# Mutating a minibinder against an archaeal polymer-forming cytoskeletal protein

The target is a polymer-forming cytoskeletal protein from Archaea.

Target sequence: MNLFDKYYYGNDEGRYTGTVNILGERIMDEIVASEVHVKGRLKSGRIRCNGLYVYGNVESSVIETCRIESKGRISSESITGKSMEILGMVSSEIIKCNEIKVKGRIKSENLYTEYLYVMGEISSEYVKGKSIKINGNGKVKKIEADNTKIERERVPFRKMDRLEIEKLISERVEIEDCIVGSLECRNGIIGKGTLIRHLKARGEIIIKDDARILERE

Starting binder: MEEDFERYEKIMEEFERLLDAGLSFSDVMRAIVKRYRDNGDSSEELRFVFSEEEIEEVIEELR

Here is the predicted structure of the unmutated complex.
């Protein structure tokens, strides 16, 4: 006998109970449960839960949860949560999640967080957070943060494009191997392989090796 | 179904291993798609992770 009970609709206000296990391919309009487990492919309109656990593919319009753990692909229009750990891909027009860790690809138009770690590729129009760390490449139009770290810890066996950011506003930066159109910061370390077209710094900037700054205020 | 998840598990393990080794997302995708093509496998499991467009892009680049 399965140890889990299943509740599609809870009987308490704002409290979710029960476990929904989806195996195979399913199309559902709305899912409400404490835990939602997907092994396979799920397409739904709205998912509301305390934990969403994906081993496969989820396509949804709205995901409202606390925790997301995924090995696979999640596509949505809106994702709200407290923590997200992705191995694979996550794509959504809006992502609001306090802690985000992605090994793979993350794509959004607007991404609001406190802590972001991406190993792989990031694509976004706007990222706002407190601590943002990116190990990889991609394109972001605007980043606003307190601390931003951009690194490449390992040399890939094949040359790849640098991370490109049109506008980076961050109190502190430690960046390398990237292209930044406009950088506004207080303090920073600008490392090898970095090109900054316009720099405005209020405090100390350390420029290393072959980093280039075209214009400085 | 269980065989599909065994293959999917191997795909995701390789995905993480290659990323941890320092390969770019694009290079990881190329390596995984190529492995499936070279082995003659046609698998729905790739569609769990990669879009049809991503897979097509890799196949075109391998030509």
């Amino acid at each position: 006998m399965n140890l889990f009970d299943k509740y599609y609709y809870g009987n308490d206000e704002g409290r979710y109970t029960g476990t929904v296990n989806i195996l195979g391919e399913r199309i559902m309009d709305e899912i409400v449960a404490s835990e939602v487990h997907v092994k396979g492919r799920l397409k739904s309109g709205r998912i509301r839960c305390n934990g969403l656990y994906v081993y496969g593919n989820v396509e949804s319009s709205v995901i409202e949860t606390c925790r997301i753990e995924s090995k696979g692909r999640i596509s949505s229009e809106s994702i709200t949560g407290k923590s997200m750990e992705i191995l694979g891909m996550v794509s959504s027009e809006i992502i609001k999640c306090n802690e985000i860790k992605v090994k793979g690809r993350i794509k959004s138009e607007n991404l609001y967080t406190e802590y972001l770690y991406v190993m792989g590729e990031i694509s976004s129009e706007y990222v706002k957070g407190k601590s943002i760390k990116i190990n990889g490449n991609g394109k972001v139009k605007k980043i606003e943060a307190d601390n931003t770290k951009i690194e490449r810890e390992r040399v890939p066996f094949r040359k790849m494009d640098r991370l490109e950011i049109e506008k980076l506003i961050s109190e502190r930066v430690e960046i390398e191997d990237c292209i930044v159109g406009s950088l506004e910061c207080r303090n920073g370390i600008i490392g090898k392989g970095t090109l900054i077209r316009h720099l405005k710094a209020r405090g100390e900037i350390i420029i290393k090796d072959d980093a280039r700054i075209l214009e400085r205020e | 179904m269980e065989e599909d998840f065994e293959r999917y598990e191997k795909i995701m393990e390789e995905f993480e291993r290659l990323l941890d080794a320092g390969l770019s997302f694009s290079d990881v995708m190329r390596a995984i798609v190529k492995r499936y093509r070279d082995n003659g496998d046609s698998s729905e499991e790739l569609r769990f992770v990669f879009s049809e467009e991503e897979i097509e892009e890799v196949i075109e680049e391998l030509r």

Every structure and outcome here is a computer prediction, with no experiment to confirm it.

## Helices 1 and 2 and the loop between them

The model says M12->T weakens the interface. In the binder's first helix, M12 rests against the target's K71 and L87, while threonine only grazes them. The short, branched side chain probably lacks methionine's reach, and the starting design remains the baseline.

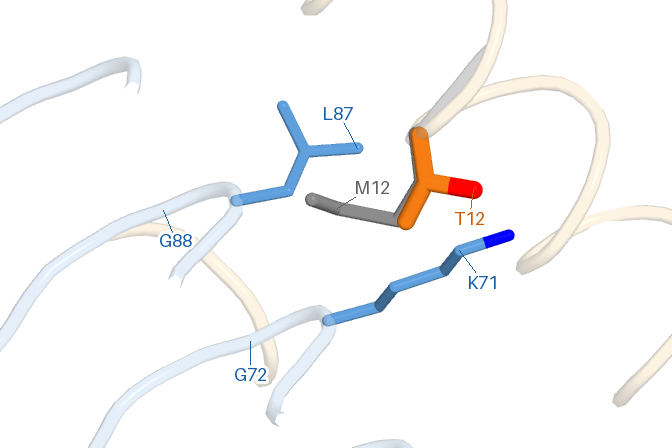
M12->T near target K71 and L87, with the old side chain in gray, the new one in orange and target residues in blue. The close-ups each come from a single predicted structure, whose polar contacts are dashed; some don't hold up in repeat predictions, and the text doesn't count them.

The mutant bearing F25->V is predicted to stick far worse than the baseline. F25, in helix 2, lies against the target's M89, G104, R105 and E121. With valine, the model cannot place the binder reliably. Glycine leaves a strand's backbone exposed, and a broad ring plausibly covers that surface in a way valine cannot.

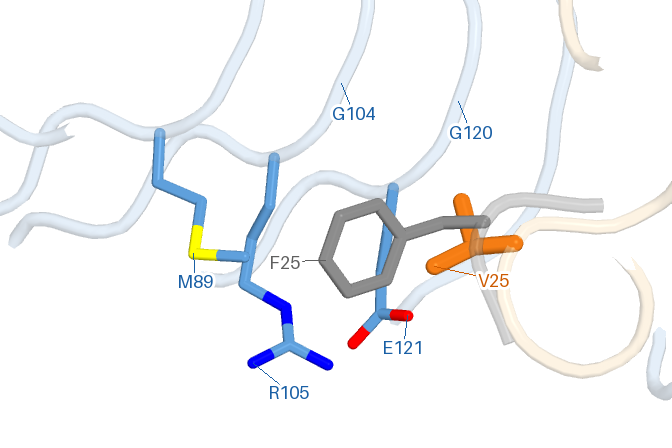
F25->V overlaid on the baseline pose, near target M89, G104, R105 and E121.

Predicted binding after D27->E deteriorates sharply. D27, also in helix 2, leans on the target's R158 and forms a salt bridge with it. Glutamate keeps the charge and adds just one methylene, yet the mutant has no dependable docking position. The contacts do not explain so large a loss.

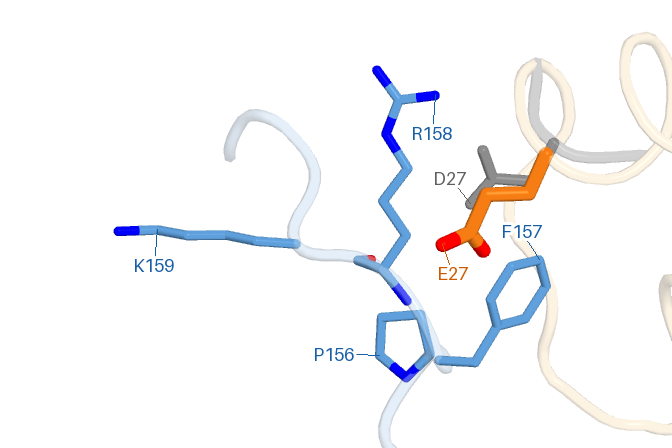
D27->E overlaid on the baseline pose, beside target F157, R158 and K159.

Per the model, L23->Q in the binder moves binding neither up nor down. This position lies in the loop after helix 1, and neither leucine nor glutamine holds a consistent contact with the target here. That may be why a polar replacement is tolerated. The baseline keeps leucine.

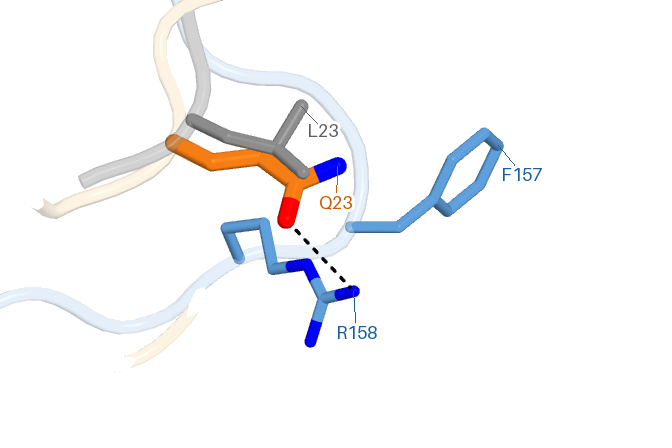
Binder mutation L23->Q, with target F157 and R158.

If we introduce F25->D, we can expect much looser binding. As with valine, the ring that covered target M89 and G104 is gone and the model finds no convincing complex. A negative charge near the target's R105 is apparently no substitute. Both mutants suggest that this position needs a large nonpolar surface.

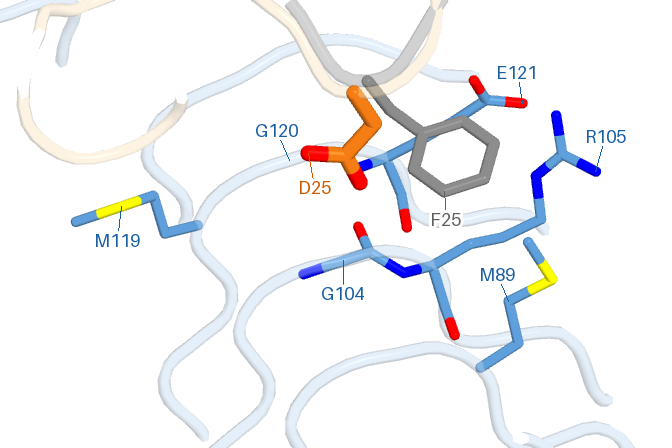
F25->D overlaid on the baseline pose, near target M89, G104, R105 and E121.

Predicted affinity following F15->Q decreases. F15, in helix 1, covers the target's L87, G88 and G104, whereas glutamine only brushes L87, G88 and K103. Elsewhere, the binder's V49 loses its backbone hydrogen bond to target R73. A polar amide seems a poor match for a patch of leucine and glycine, and the baseline is still the starting design.

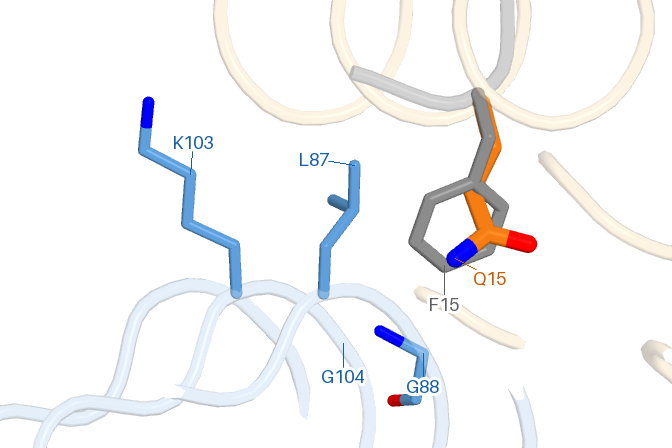
F15->Q facing target L87, G88, K103 and G104.

## The loop after helix 3

According to the model, S51->E strengthens the interface. The serine in this binder loop hardly reaches the target's R73, but glutamate settles against both R73 and M89. The backbone hydrogen bond to R73 also passes from binder V49 to R47. Extra length probably helps, and the negative charge may suit the nearby arginine, although no salt bridge appears. E51 joins the baseline.

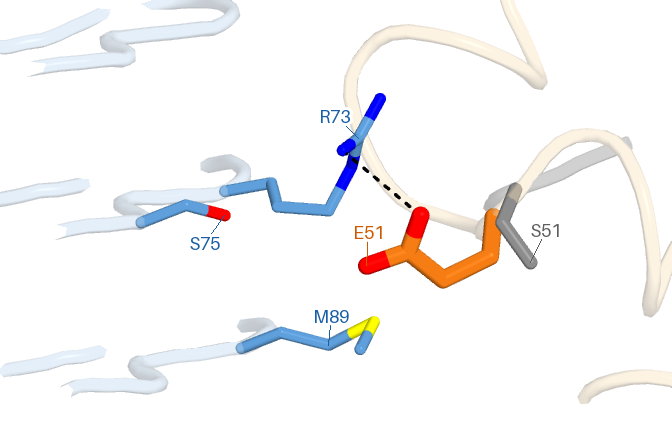
S51->E beside target R73, S75 and M89.

## Along the target's strands and out to its loop

The binder bearing Y8->F is predicted to stick better than the baseline. Y8, in helix 1, lies on the target's Y55 and G56 and hydrogen bonds to the backbone of K71. Phenylalanine gives up that bond and packs against all three. Burying a hydroxyl means stripping away its water, a cost the bond may not have repaid. F8 is carried forward.

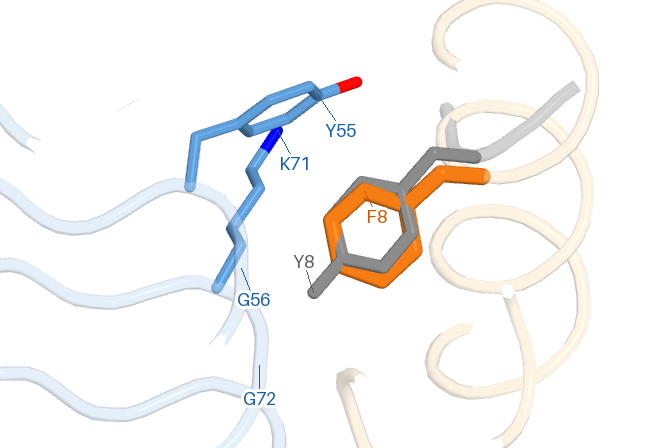
Y8->F against target Y55, G56 and K71.

Modelled binding after D27->Q remains comparable. The salt bridge to target R158 disappears, and glutamine makes only glancing contact with R158, K159 and M160. The bridge therefore looks dispensable, which makes the earlier glutamate result harder to explain, since glutamine is about the same length. The baseline keeps D27.

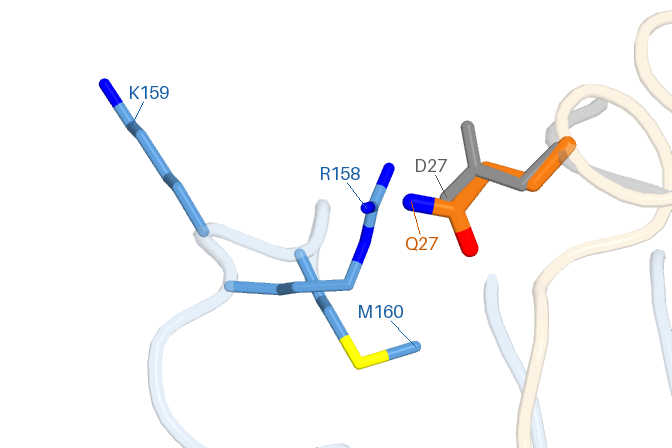
D27->Q near target R158, K159 and M160.

With E16->D and F50->V together, computed binding moves steeply downward. In helix 1, aspartate keeps E16's salt bridge to target K103 and its contact with L87, but no longer packs against K103. At binder loop position 50, both side chains merely skim target R73 and M89, while the neighboring E51 trades its M89 contact for a salt bridge to R73. Lost packing may be the cost, but neither mutation can be singled out, and neither is kept.

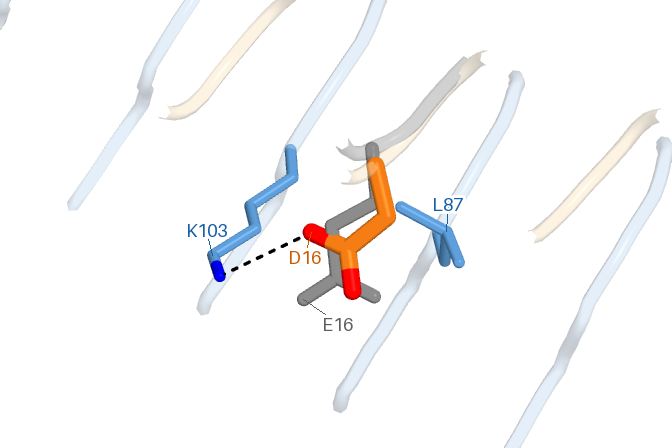
E16->D with target L87 and K103.

Introduce M12->W and E16->V, and the model predicts much looser binding. In the baseline, these helix 1 residues together cover the target's K71, L87 and K103. The mutant yields no trustworthy complex to inspect. Tryptophan may be too bulky, and valine cannot form the salt bridge to K103, so either change or both could be responsible.

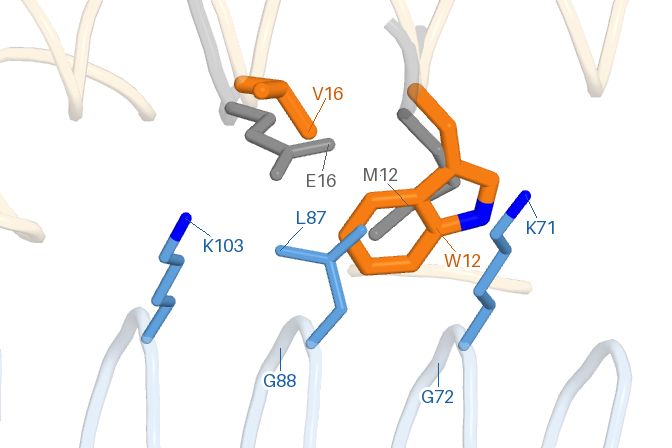
M12->W and E16->V near target K71, L87 and K103.

Following A21->G, predicted affinity is maintained. This residue sits at the end of helix 1 and has only a faint contact with the target's V155, as either alanine or glycine. The methyl group seems to add little to the interface, and the baseline is unchanged.

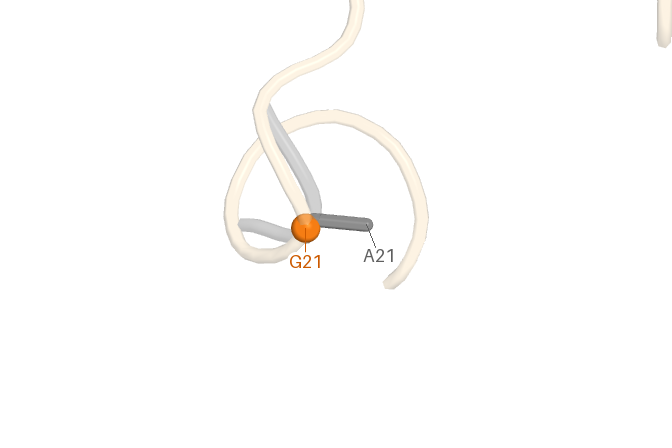
A21->G, with no target residue close enough to be drawn.

The model says that D27->N paired with F50->L greatly weakens the interface. Asparagine loses the salt bridge to target R158 and finds no lasting partner. Leucine packs against target M89, but binder E51 loses its hold there, and the backbone hydrogen bond to target R73 returns from R47 to V49. This reverses some changes that came with S51->E. Because D27->Q is tolerated, suspicion falls on position 50, though asparagine could also contribute. Both mutations are dropped.

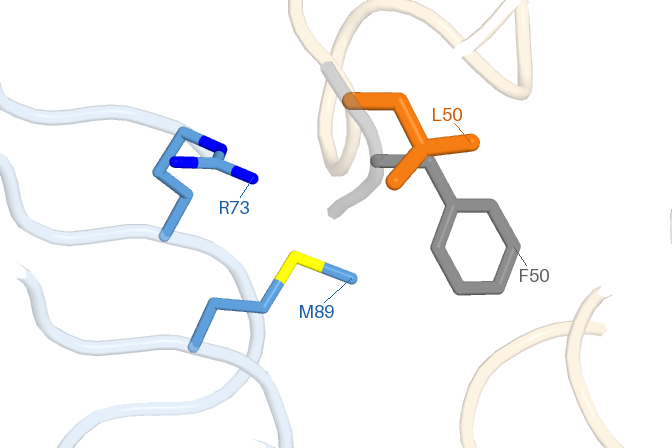
F50->L beside target R73 and M89.

The mutant bearing F5->Y is expected to stick about as well as the baseline. Early in helix 1, F5 touches the target's L23, K39 and Y55. Tyrosine keeps K39 and Y55, exchanges L23 for G40, and adds a hydrogen bond to the K39 backbone. The gains and losses appear to cancel, and F5 stays.

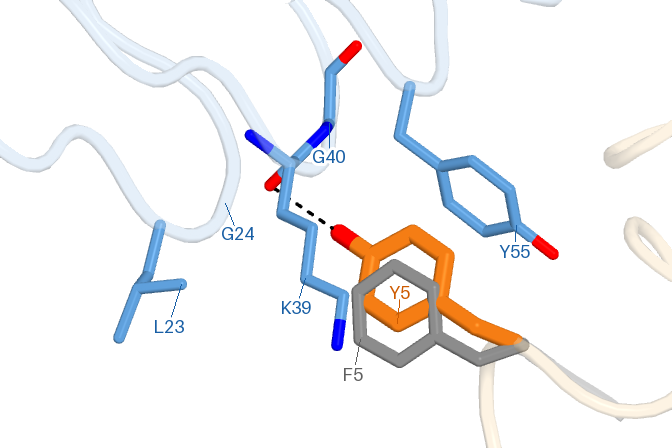
F5->Y among target L23, K39, G40 and Y55.

## Helix 4 and the target's R105

Predicted binding deteriorates after E51->D and E54->L. Aspartate at binder position 51 forms salt bridges to the target's R73 and R105 but gives up the packing against M89. In helix 4, leucine loses E54's salt bridge to R105 and sits only loosely near M89 and R105. The new bridges apparently do not make up for what is lost, though the two effects cannot be separated. The baseline keeps both glutamates.

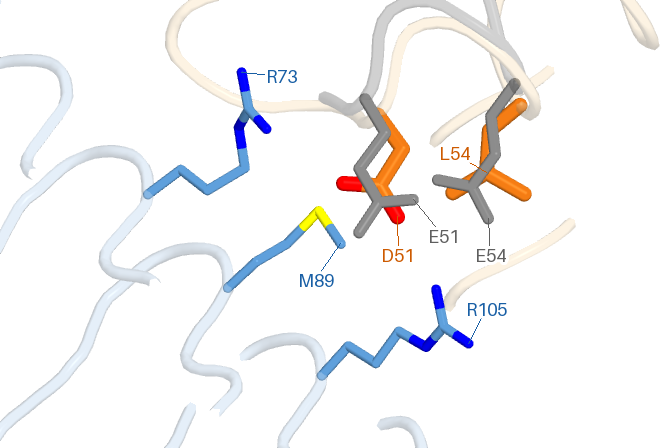
E51->D and E54->L with target R73, M89 and R105.

Per the model, binding moves downward after F15->L and E54->I. Leucine at binder position 15 holds on to target L87 but no longer covers G88 and G104. Isoleucine at 54 cannot form the salt bridge to target R105 and makes little contact in its place. This mutant alone cannot tell us which loss matters, and it is not carried forward.

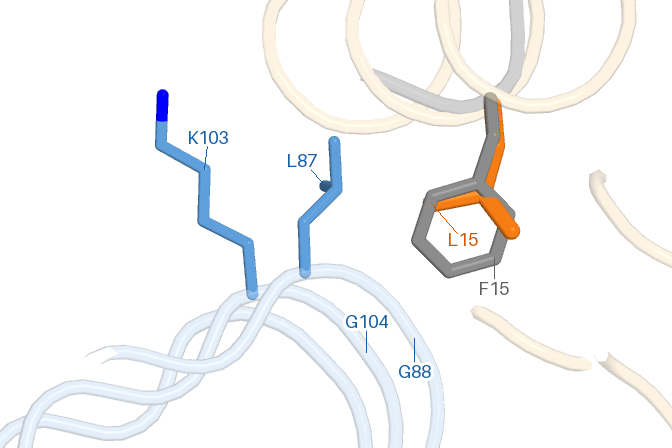
F15->L near target L87, G88, K103 and G104.

## Helices 3 and 1 against the target's strands

If we introduce R47->S and F48->L, the prediction is tighter binding. Both sit in helix 3 and retain their backbone hydrogen bonds to the target's R73. Serine adds a hydrogen bond to target R41, as does the backbone of binder E44. Leucine still packs against target R41 and G56, though it loses G40. Removing a positive charge and some bulk may let R41 settle against the helix, but the credit belongs to the pair. Both enter the baseline.

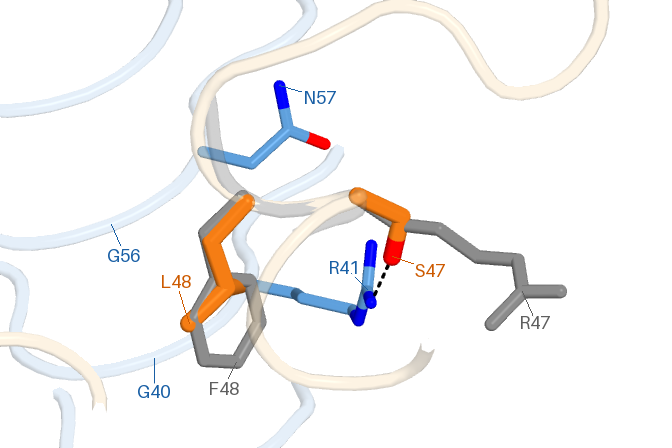
R47->S and F48->L beside target G40, R41, G56 and N57.

With F15->L alone, predicted affinity holds level with this new baseline. Leucine again keeps target L87 and loses G88 and G104, while binder M12 gains a contact with target G72. Since glutamine does worse here, nonpolar character seems to matter more than the ring. The result also points to E54->I as the likely liability in the earlier pair, although the baseline has since changed. F15 stays.

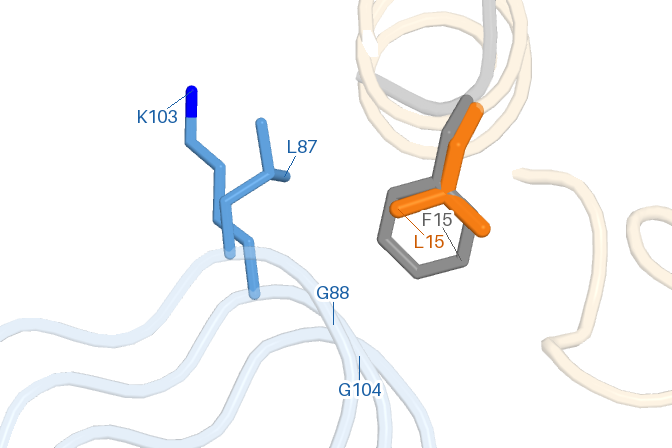
F15->L as a single mutation, with target L87, G88, K103 and G104.

## The whole interface

The best design carries Y8->F, R47->S, F48->L and S51->E. It is predicted to bind far better than the starting design, and the model is confident in its interface.

Final binder: MEEDFERFEKIMEEFERLLDAGLSFSDVMRAIVKRYRDNGDSSEELSLVFEEEEIEEVIEELR

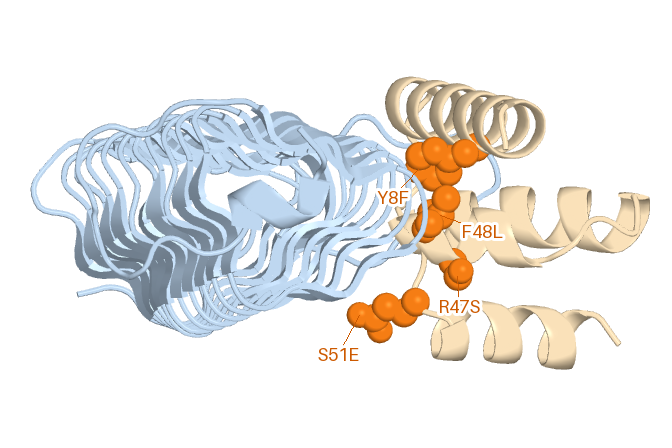
The final complex, with the target in pale blue, the binder in pale orange and the side chains that differ from the start as orange spheres.

The predictions favor a binder that lays nonpolar side chains over the target's strand glycines and the neighboring Y55, L87 and M89. On the binder, that means phenylalanine at 25, methionine at 12, phenylalanine or leucine at 15, and phenylalanine over tyrosine at 8. Position 5 accepts either ring.

Around that core, they favor acidic residues facing the target's basic ones. Binder E51 reaches target R73 and M89, and E54 pairs with R105. Binder E16 and D20 pair with target K103, though D20 is untested and E16 and E54 change only in double mutants. In helix 3, S47 with L48 suits the surface around target R41. Binder positions 21 and 23 tolerate the substitutions tried.

The predictions argue against small side chains at 25, threonine at 12, a polar residue at 15 and glutamate at 27, even though glutamine is accepted there. Less directly, the double mutants warn against shrinking F50 or E16 and against making position 54 nonpolar. On this target, a new hydrogen bond or salt bridge brings no predicted gain in the mutants that give up E51's packing against M89.